The target is the HTH-type transcriptional activator HxlR from Desulfovibrionaceae.

Target sequence: MKTAIAPCAVKELGDKRYRCFFELTLLVMGGKWKPIVIYHLGRAGVMRFSELRRSMAGVTERMLARQLRELEADGIVTRTVFREVPPRVEYALTDLGRGLVPILEELRDWGAAYEQAMDAEGRFRGPGYENPVPGLRSAV

Starting antibody Fv: VH: EVQLVESGGGLVQPGGSLRLSCAASGFTISDYEMHWVRQAPGKGLEWVAVIDLFSDTIAYADSVKGRFTISADTSKNTAYLQMNSLRAEDTAVYYCARKEDSELFGFFYWGQGTLVTVSS VL: DIQMTQSPSSLSASVGDRVTITCRASQDVLDFFAWYQQKPGKAPKLLIYSATNLQSGVPSRFSGSGSGTDFTLTISSLQPEDFATYYCQQADSFPFTFGQGTKVEIK

Folding the sequences together gives this model.
């Protein structure tokens, strides 16, 4: 006898709506920038805003500030303002946020494997390389 | 000490051109967003343009798009606003301002401004 | 473009009065927002950065509150030197728009 598959109920946590925990995880730490921020903070422990920005090519101050505000609101990072002139702002992971670091390390490892697979198919283009000759690579 | 000094303002006829300079000292302009803000006589503040050499960002207000060009010369630590096809409504005091390289949203440093008058 | 609407456009108040100026953004700008004071013939001066933070050297009678779309500048006890025009500004997206200004006159 087959078990009936019940429809997933919509759950709410604050302003977040989701059906499964994978969706909740993506709402908390998904997107282009949030995983990268969490990963850098996990490695460094404490980073100033300017240090984070300089470690993340292509991010603007406004994009990074939005990401950090959301991560703080979700309990993933702490933000500390030091009252000097001009003020200094530092970020660190909370204990909850640190729990994401091993997960992100697995994501990084998968990314490396994907790049290697795409290189074997001739789809990889490294920055600044002149030695790749377009069209010379074929399948395996 | 951080200082911004604007220059290059003056009287120009409609259709003419001027180049404004913002000489910076006490910091390196390639580390910050540099902005131009103008104020017509008796009017409010109007944002004009930004250059951010770090992110290769340039943007303009619609009122000046196609006529004004913002640029910078890092060897002279100076930002520029090239103003072409000037109109009477471009008459204003032009300020340069620095946005901090941080999430501190505000212009912390302003120059004293340079007056541009466009009249026949 | 994000519109910034200040209210009121002008006001008159006596020394010692509590003054409140509001600014409304046409869309959510979080705390990417600042308040400026400008006296005649002078460049604007930053009062409040990131919506709520008092700039160094600004008297504690000034305060900023709000986030998102509704922002308030408060002067708890107006002083003669506070005669000026006040501007709000959003810094969320280009063009970085200013409010039209609020002129504060001392009675």
């Amino acid at each position: 006898m087959k078990t009936a598959i019940a429809p997933c109920a919509v759950k709410e946590l604050g302003d977040k709506r989701y059906r499964c925990f994978f969706e909740l995880t993506l709402l908390v730490m998904g997107g282009k920038w949030k995983p990268i921020v969490i990963y850098h903070l996990g490695r460094a422990g404490v980073m100033r805003f300017s240090e984070l920005r300089r470690s993340m090519a292509g991010v603007t101050e406004r994009m990074l500030a939005r990401q950090l505000r959301e991560l703080e609101a979700d309990g993933i990072v702490t933000r500390t303002v030091f009252r000097e002139v001009p003020p200094r702002v530092e970020y660190a992971l909370t204990d909850l946020g640190r729990g994401l670091v091993p997960i992100l390390e697995e994501l990084r490892d998968w990314g490396a494997a994907y790049e290697q697979a795409m290189d074997a198919e001739g789809r990889f283009r490294g920055p600044g390389y002149e030695n790749p000759v377009p069209g010379l690579r074929s399948a395996v | 000490e951080v200082q911004l000094v604007e220059s290059g303002g003056g009287l120009v006829q409609p259709g003419g051109s001027l180049r404004l300079s913002c000489a910076a000292s006490g910091f390196t302009i390639s580390d910050y967003e540099m902005h131009w803000v103008r104020q017509a006589p008796g009017k409010g503040l109007e944002w004009v343009a930004v250059i951010d050499l770090f992110s290769d960002t340039i943007a303009y207000a619609d009122s000046v798009k196609g006529r004004f060009t913002i640029s910078a010369d890092t060897s002279k630590n100076t930002a520029y606003l090239q103003m072409n096809s000037l109109r009477a409504e471009d008459t204003a005091v032009y300020y340069c301002a620095r946005k901090e390289d941080s999430e501190l949203f505000g212009f912390f440093y302003w120059g004293q401004g340079t007056l541009v008058t466009v009249s026949s | 473009d994000i519109q910034m609407t200040q209210s009121p456009s002008s006001l008159s108040a006596s020394v010692g009065d509590r003054v409140t100026i509001t600014c409304r953004a046409s869309q959510d700008v979080l705390d990417f927002f600042a308040w400026y004071q400008q006296k005649p013939g002078k460049a604007p001066k930053l009062l409040i950065y990131s919506a709520t933070n008092l700039q160094s050297g600004v008297p504690s009678r000034f305060s900023g509150s709000g986030s998102g779309t509704d922002f308030t500048l408060t002067i708890s006890s107006l002083q003669p030197e506070d005669f000026a025009t006040y501007y709000c500004q959003q810094a969320d997206s280009f063009p970085f728009t200013f409010g039209q200004g609020t002129k504060v006159e001392i009675k």

All structures and binding effects here are computed, and none has been tested experimentally.

The first mutant is K to Q at VH position 99, numbering each chain sequentially. According to the structural model, it increases binding. The salt bridge to target E61 becomes a hydrogen bond, VH E103 gains a backbone hydrogen bond to E61 and contact with target Y91, and VH S55 settles against target T60. The benefit may come from better seating of the surrounding loops. Q99 enters the parent sequence.

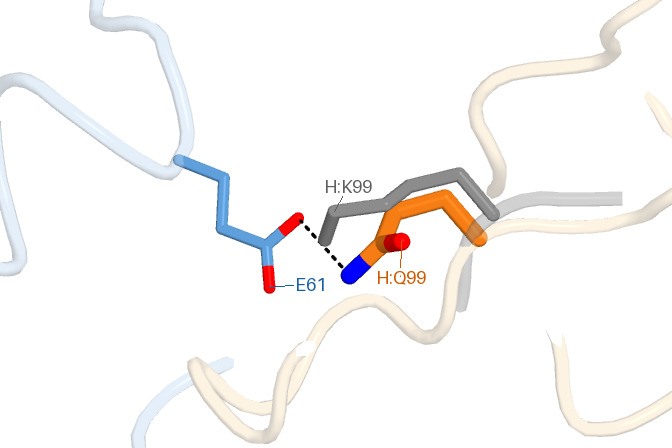
K to Q at VH 99 beside target E61, with the old side chain gray, the new one orange and the target blue. In every panel, a dashed line is a polar contact in that particular model; only those that persist from model to model count as bonds in the text.

Next come S to E at VH 55, F to Y at VH 108 and Y to D at VL 49. Under this variant, interaction is predicted to be disfavoured. VH E55 only grazes the target where serine rested on G58 and T60, VH Y108 shifts from target P87 to V85, and VL D49 hardly reaches P87. Hydrogen bonds to target E61 and R83 also disappear. Uncovering the proline may matter, but no replacement is isolated.

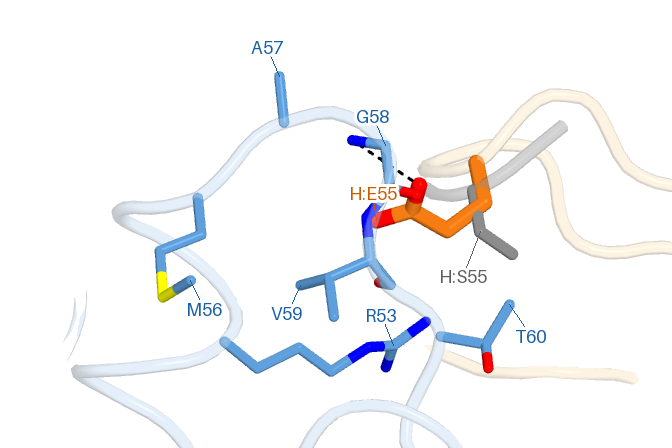
S to E at VH 55, with target R53, G58, V59 and T60.

Basically, A to S at VL 91 moves predicted binding neither up nor down. Both side chains only brush target R62, so the hydroxyl seems to have little to do. The parent sequence keeps alanine.

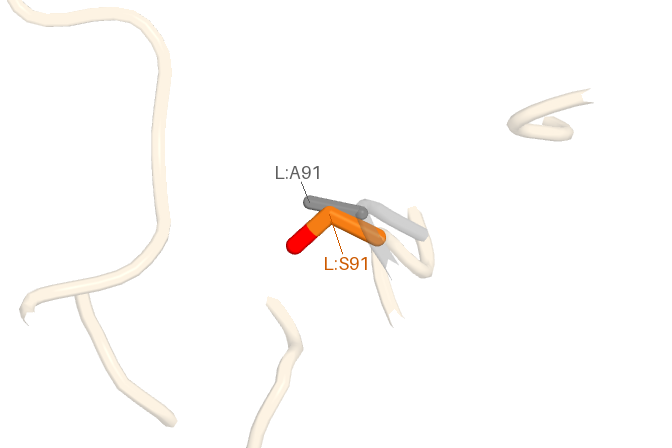
A to S at VL 91, with no target residue near enough to draw.

If D to E at VH 101 is introduced, the computed verdict is impairment. Aspartate forms salt bridges with target R53 and R54, while glutamate keeps only R54, and VH Q99 loses its bond to target E61. The extra methylene apparently misplaces the charge, even though it ends a close approach to the like-charged E61.

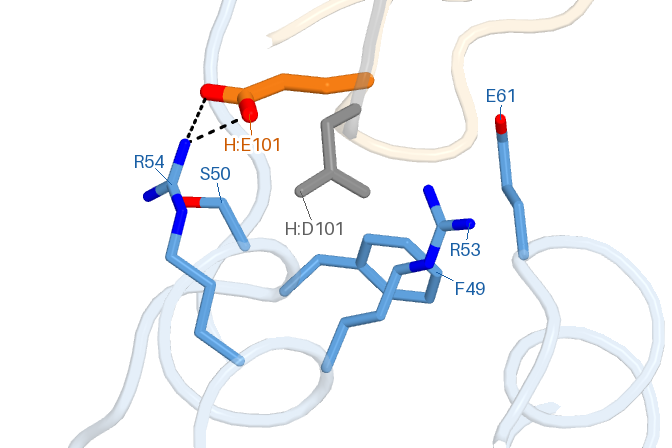
D to E at VH 101, with target S50, R53, R54 and E61.

Were the binder to take on F to H at VL 94, the expected result would be weaker binding. Packing against target R62 gives way to a hydrogen bond, and VH S55 comes off target T60. The polar contact seemingly does not repay what the phenyl ring provides.

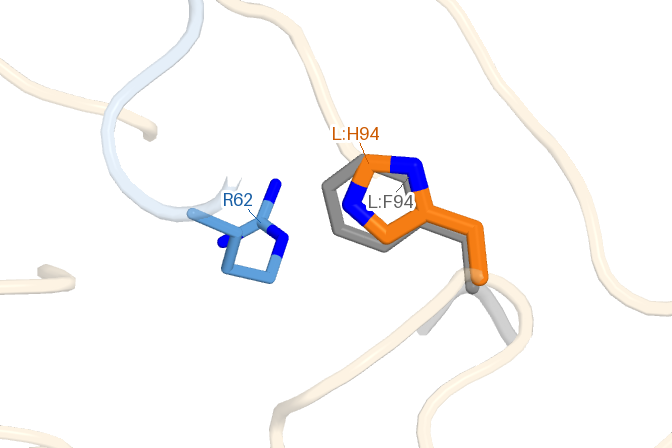
F to H at VL 94, with target R62.

The next mutant combines E to W at VH 103, F to M at VH 108 and L to E at VL 30. According to the model, it decreases binding sharply. No reliable bound arrangement emerges, so the new contacts are unknown. VH E103 had salt bridges to target R69 and R79 and a hydrogen bond to Y91, making its loss a plausible cause. However, the other two replacements also alter residues that lay against target P87 and R66.

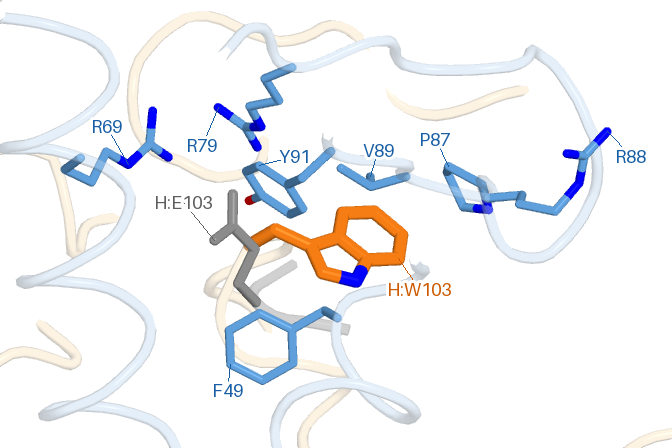
E to W at VH 103, with target F49, R69, R79 and Y91.

Under the S to K variant at VH 102, the modelled interaction is strongly disfavoured. This position keeps its backbone hydrogen bond to target E61, but VH Q99 and E103 both lose their bonds to that residue. A positive charge probably sits badly on this arginine-rich surface and disturbs CDR-H3.

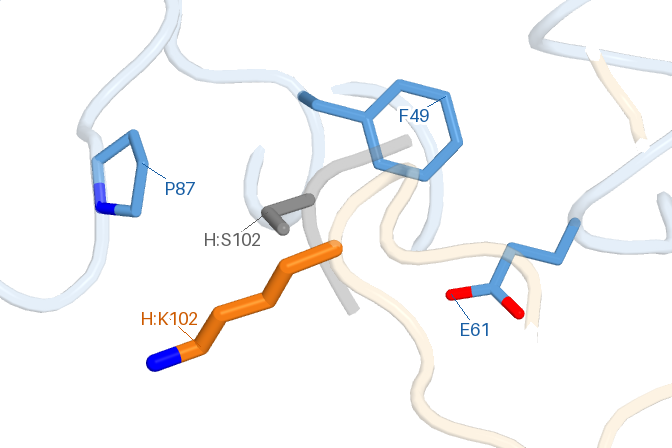
S to K at VH 102, with target F49, E61 and P87.

Put simply, D to F at VL 31 pushes predicted binding downward. The ring lies against target A65 and R69, but the salt bridge to R69 is gone, along with two CDR-H3 hydrogen bonds to target E61. New contacts elsewhere, with target R54 and P86, do not compensate, suggesting that R69 is better served by an acid.

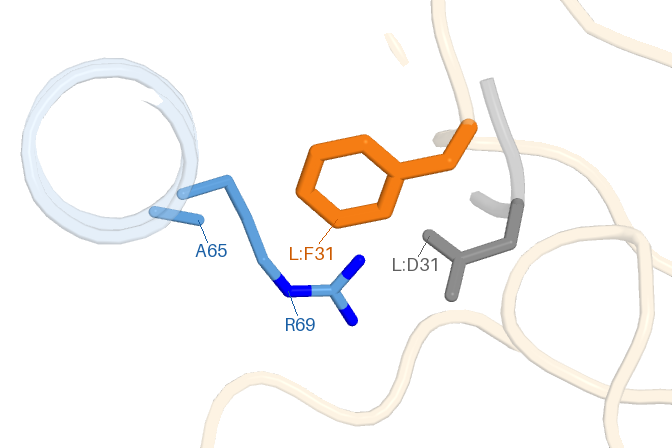
D to F at VL 31, with target A65 and R69.

If F to L at VH 54, Y to F at VH 109 and S to G at VL 93 are introduced, the predicted verdict is essentially no change. Leucine covers target R53 and R54 as phenylalanine did, and the other two positions had only marginal contact to begin with. None is carried forward.

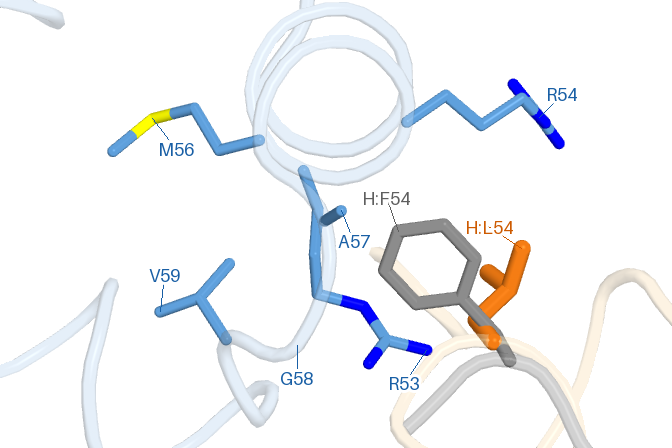
F to L at VH 54, with target R53 and R54.

Were the binder to adopt E to Q at VH 33, S to D at VH 55 and F to Y at VH 108, the computed result would be a large loss of binding. The model cannot place this mutant on the target with confidence. Neutralising VH E33 removes the charge that paired with target R62, which could be costly, but the three effects cannot be separated.

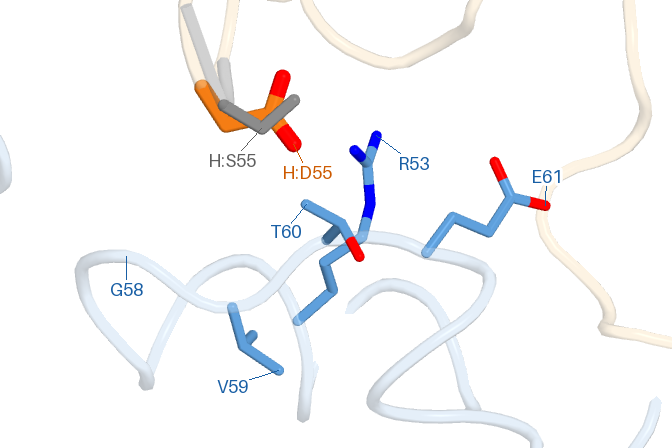
S to D at VH 55, with target R53, T60 and E61.

According to the structural model, S to M at VH 102 greatly decreases binding. Methionine only skims target F49, E61, P87 and V89, and both this position and VH Q99 lose their hydrogen bonds to E61. The hydrophobic side chain appears to disrupt polar contacts without finding a pocket in return.

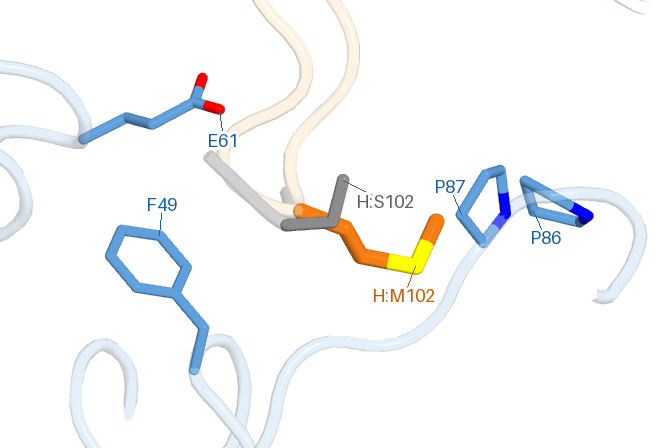
S to M at VH 102, with target F49, E61 and P87.

Under the variant with S to E at VH 102, E to D at VH 103 and A to S at VL 91, interaction is predicted to be favoured. VH E102 trades its backbone bond to target E61 for a salt bridge with R48 and hydrogen bonds to S50 and the V89 backbone. VH D103 retains the links to target R69, R79 and Y91 and adds a backbone hydrogen bond to R79, while VH F105 leaves target R62. VL S91 was neutral alone, so the gain probably comes from one or both VH replacements. All three join the parent sequence.

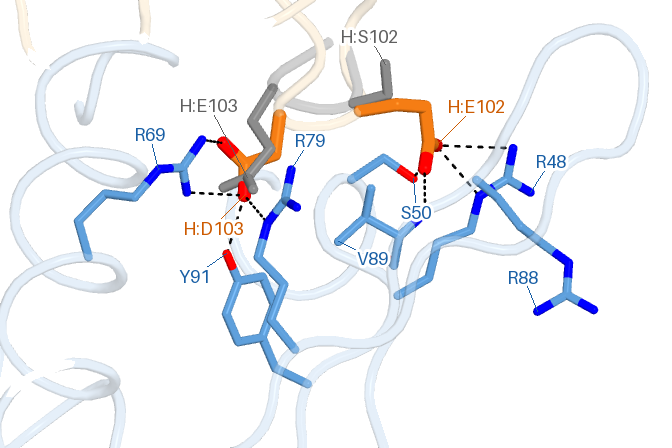
S to E at VH 102 and E to D at VH 103, with target R48, S50, R69, R79 and Y91.

Basically, F to Y at VH 54 leaves expected binding about where it is. Tyrosine still rests on target R53 and R54 and adds hydrogen bonds to their backbones and that of M56. The contacts do not explain why this brings no gain. Phenylalanine stays.

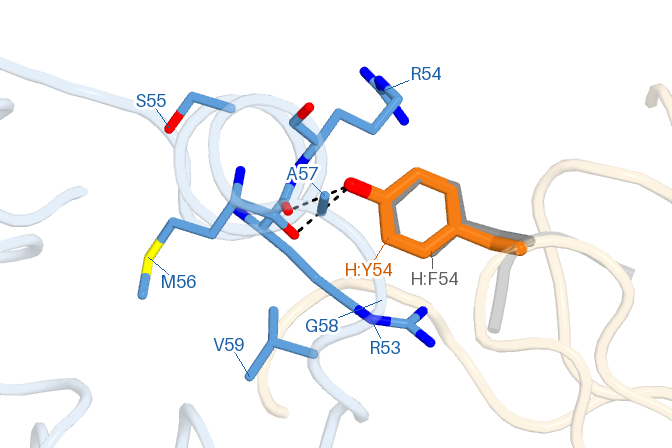
F to Y at VH 54, with target R53, R54 and M56.

If S to D at VH 55 is introduced alone, the modelled verdict is improvement. A serine that by now hardly meets the target becomes a salt-bridge partner for R53, although VH D101 gives up its own bridge to that arginine. VH E102 also exchanges some contacts, gaining a bond to the target F49 backbone. D55 joins the parent sequence. The same replacement appeared in an earlier triple that fared badly, so a poor combination need not condemn each member.

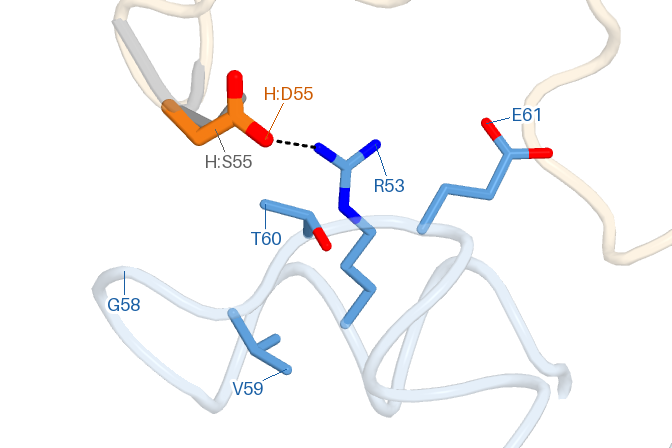
S to D at VH 55, with target R53, G58, V59 and T60.

Were the binder to take on R to Q at VH 98, D to S at VH 103 and Y to F at VL 49, the predicted result would be much weaker binding. VH S103 loses the salt bridges to target R69 and R79 and the hydrogen bond to Y91. That is the likeliest cause, though not isolated, since VH R98 scarcely met the target and VL F49 still covers target P87.

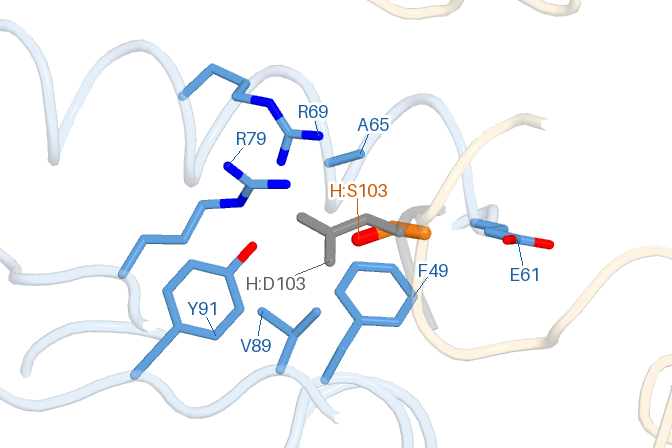
D to S at VH 103, with target F49, R69, R79 and Y91.

The best design carries VH D55, Q99, E102 and D103 plus VL S91, and is predicted to bind far better than the start: VH: EVQLVESGGGLVQPGGSLRLSCAASGFTISDYEMHWVRQAPGKGLEWVAVIDLFDDTIAYADSVKGRFTISADTSKNTAYLQMNSLRAEDTAVYYCARQEDEDLFGFFYWGQGTLVTVSS VL: DIQMTQSPSSLSASVGDRVTITCRASQDVLDFFAWYQQKPGKAPKLLIYSATNLQSGVPSRFSGSGSGTDFTLTISSLQPEDFATYYCQQSDSFPFTFGQGTKVEIK

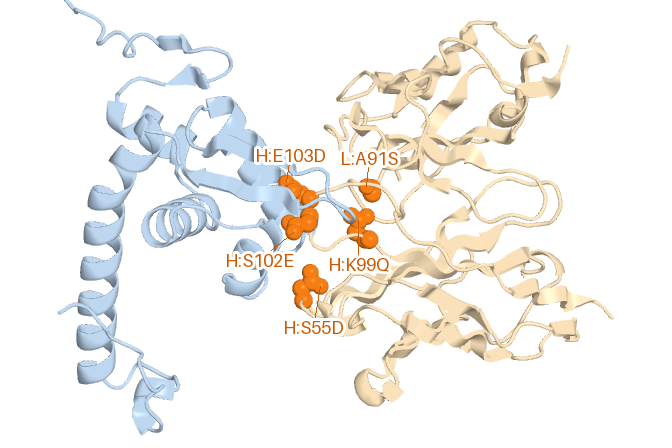
The final complex, with the target pale blue, the binder pale orange and the changed side chains as orange spheres.

Overall, the predictions favour well-placed acids facing this target's arginines: VH D103 for R69 and R79, VH E102 for R48, VH D52 and D55 for R53, VH E33 for R62, VL D31 for R69 and VL D92 for R66. Charge alone is not enough, since aspartate beats glutamate at VH 101 and neutral VH Q99 beats lysine opposite target E61.

Hydrophobic side chains supply the packing, with VH L104, VH F108 and VL Y49 around target P87, and VH F105 and VL L30, F32 and F96 along the target helix bearing R62, A65 and R66. VH 54 appears to accept phenylalanine, tyrosine or leucine. The predictions argue against lysine or methionine at VH 102, histidine at VL 94 and phenylalanine at VL 31. Judging from combined mutants only, they also discourage removing the acid at VH 103 or VH 33.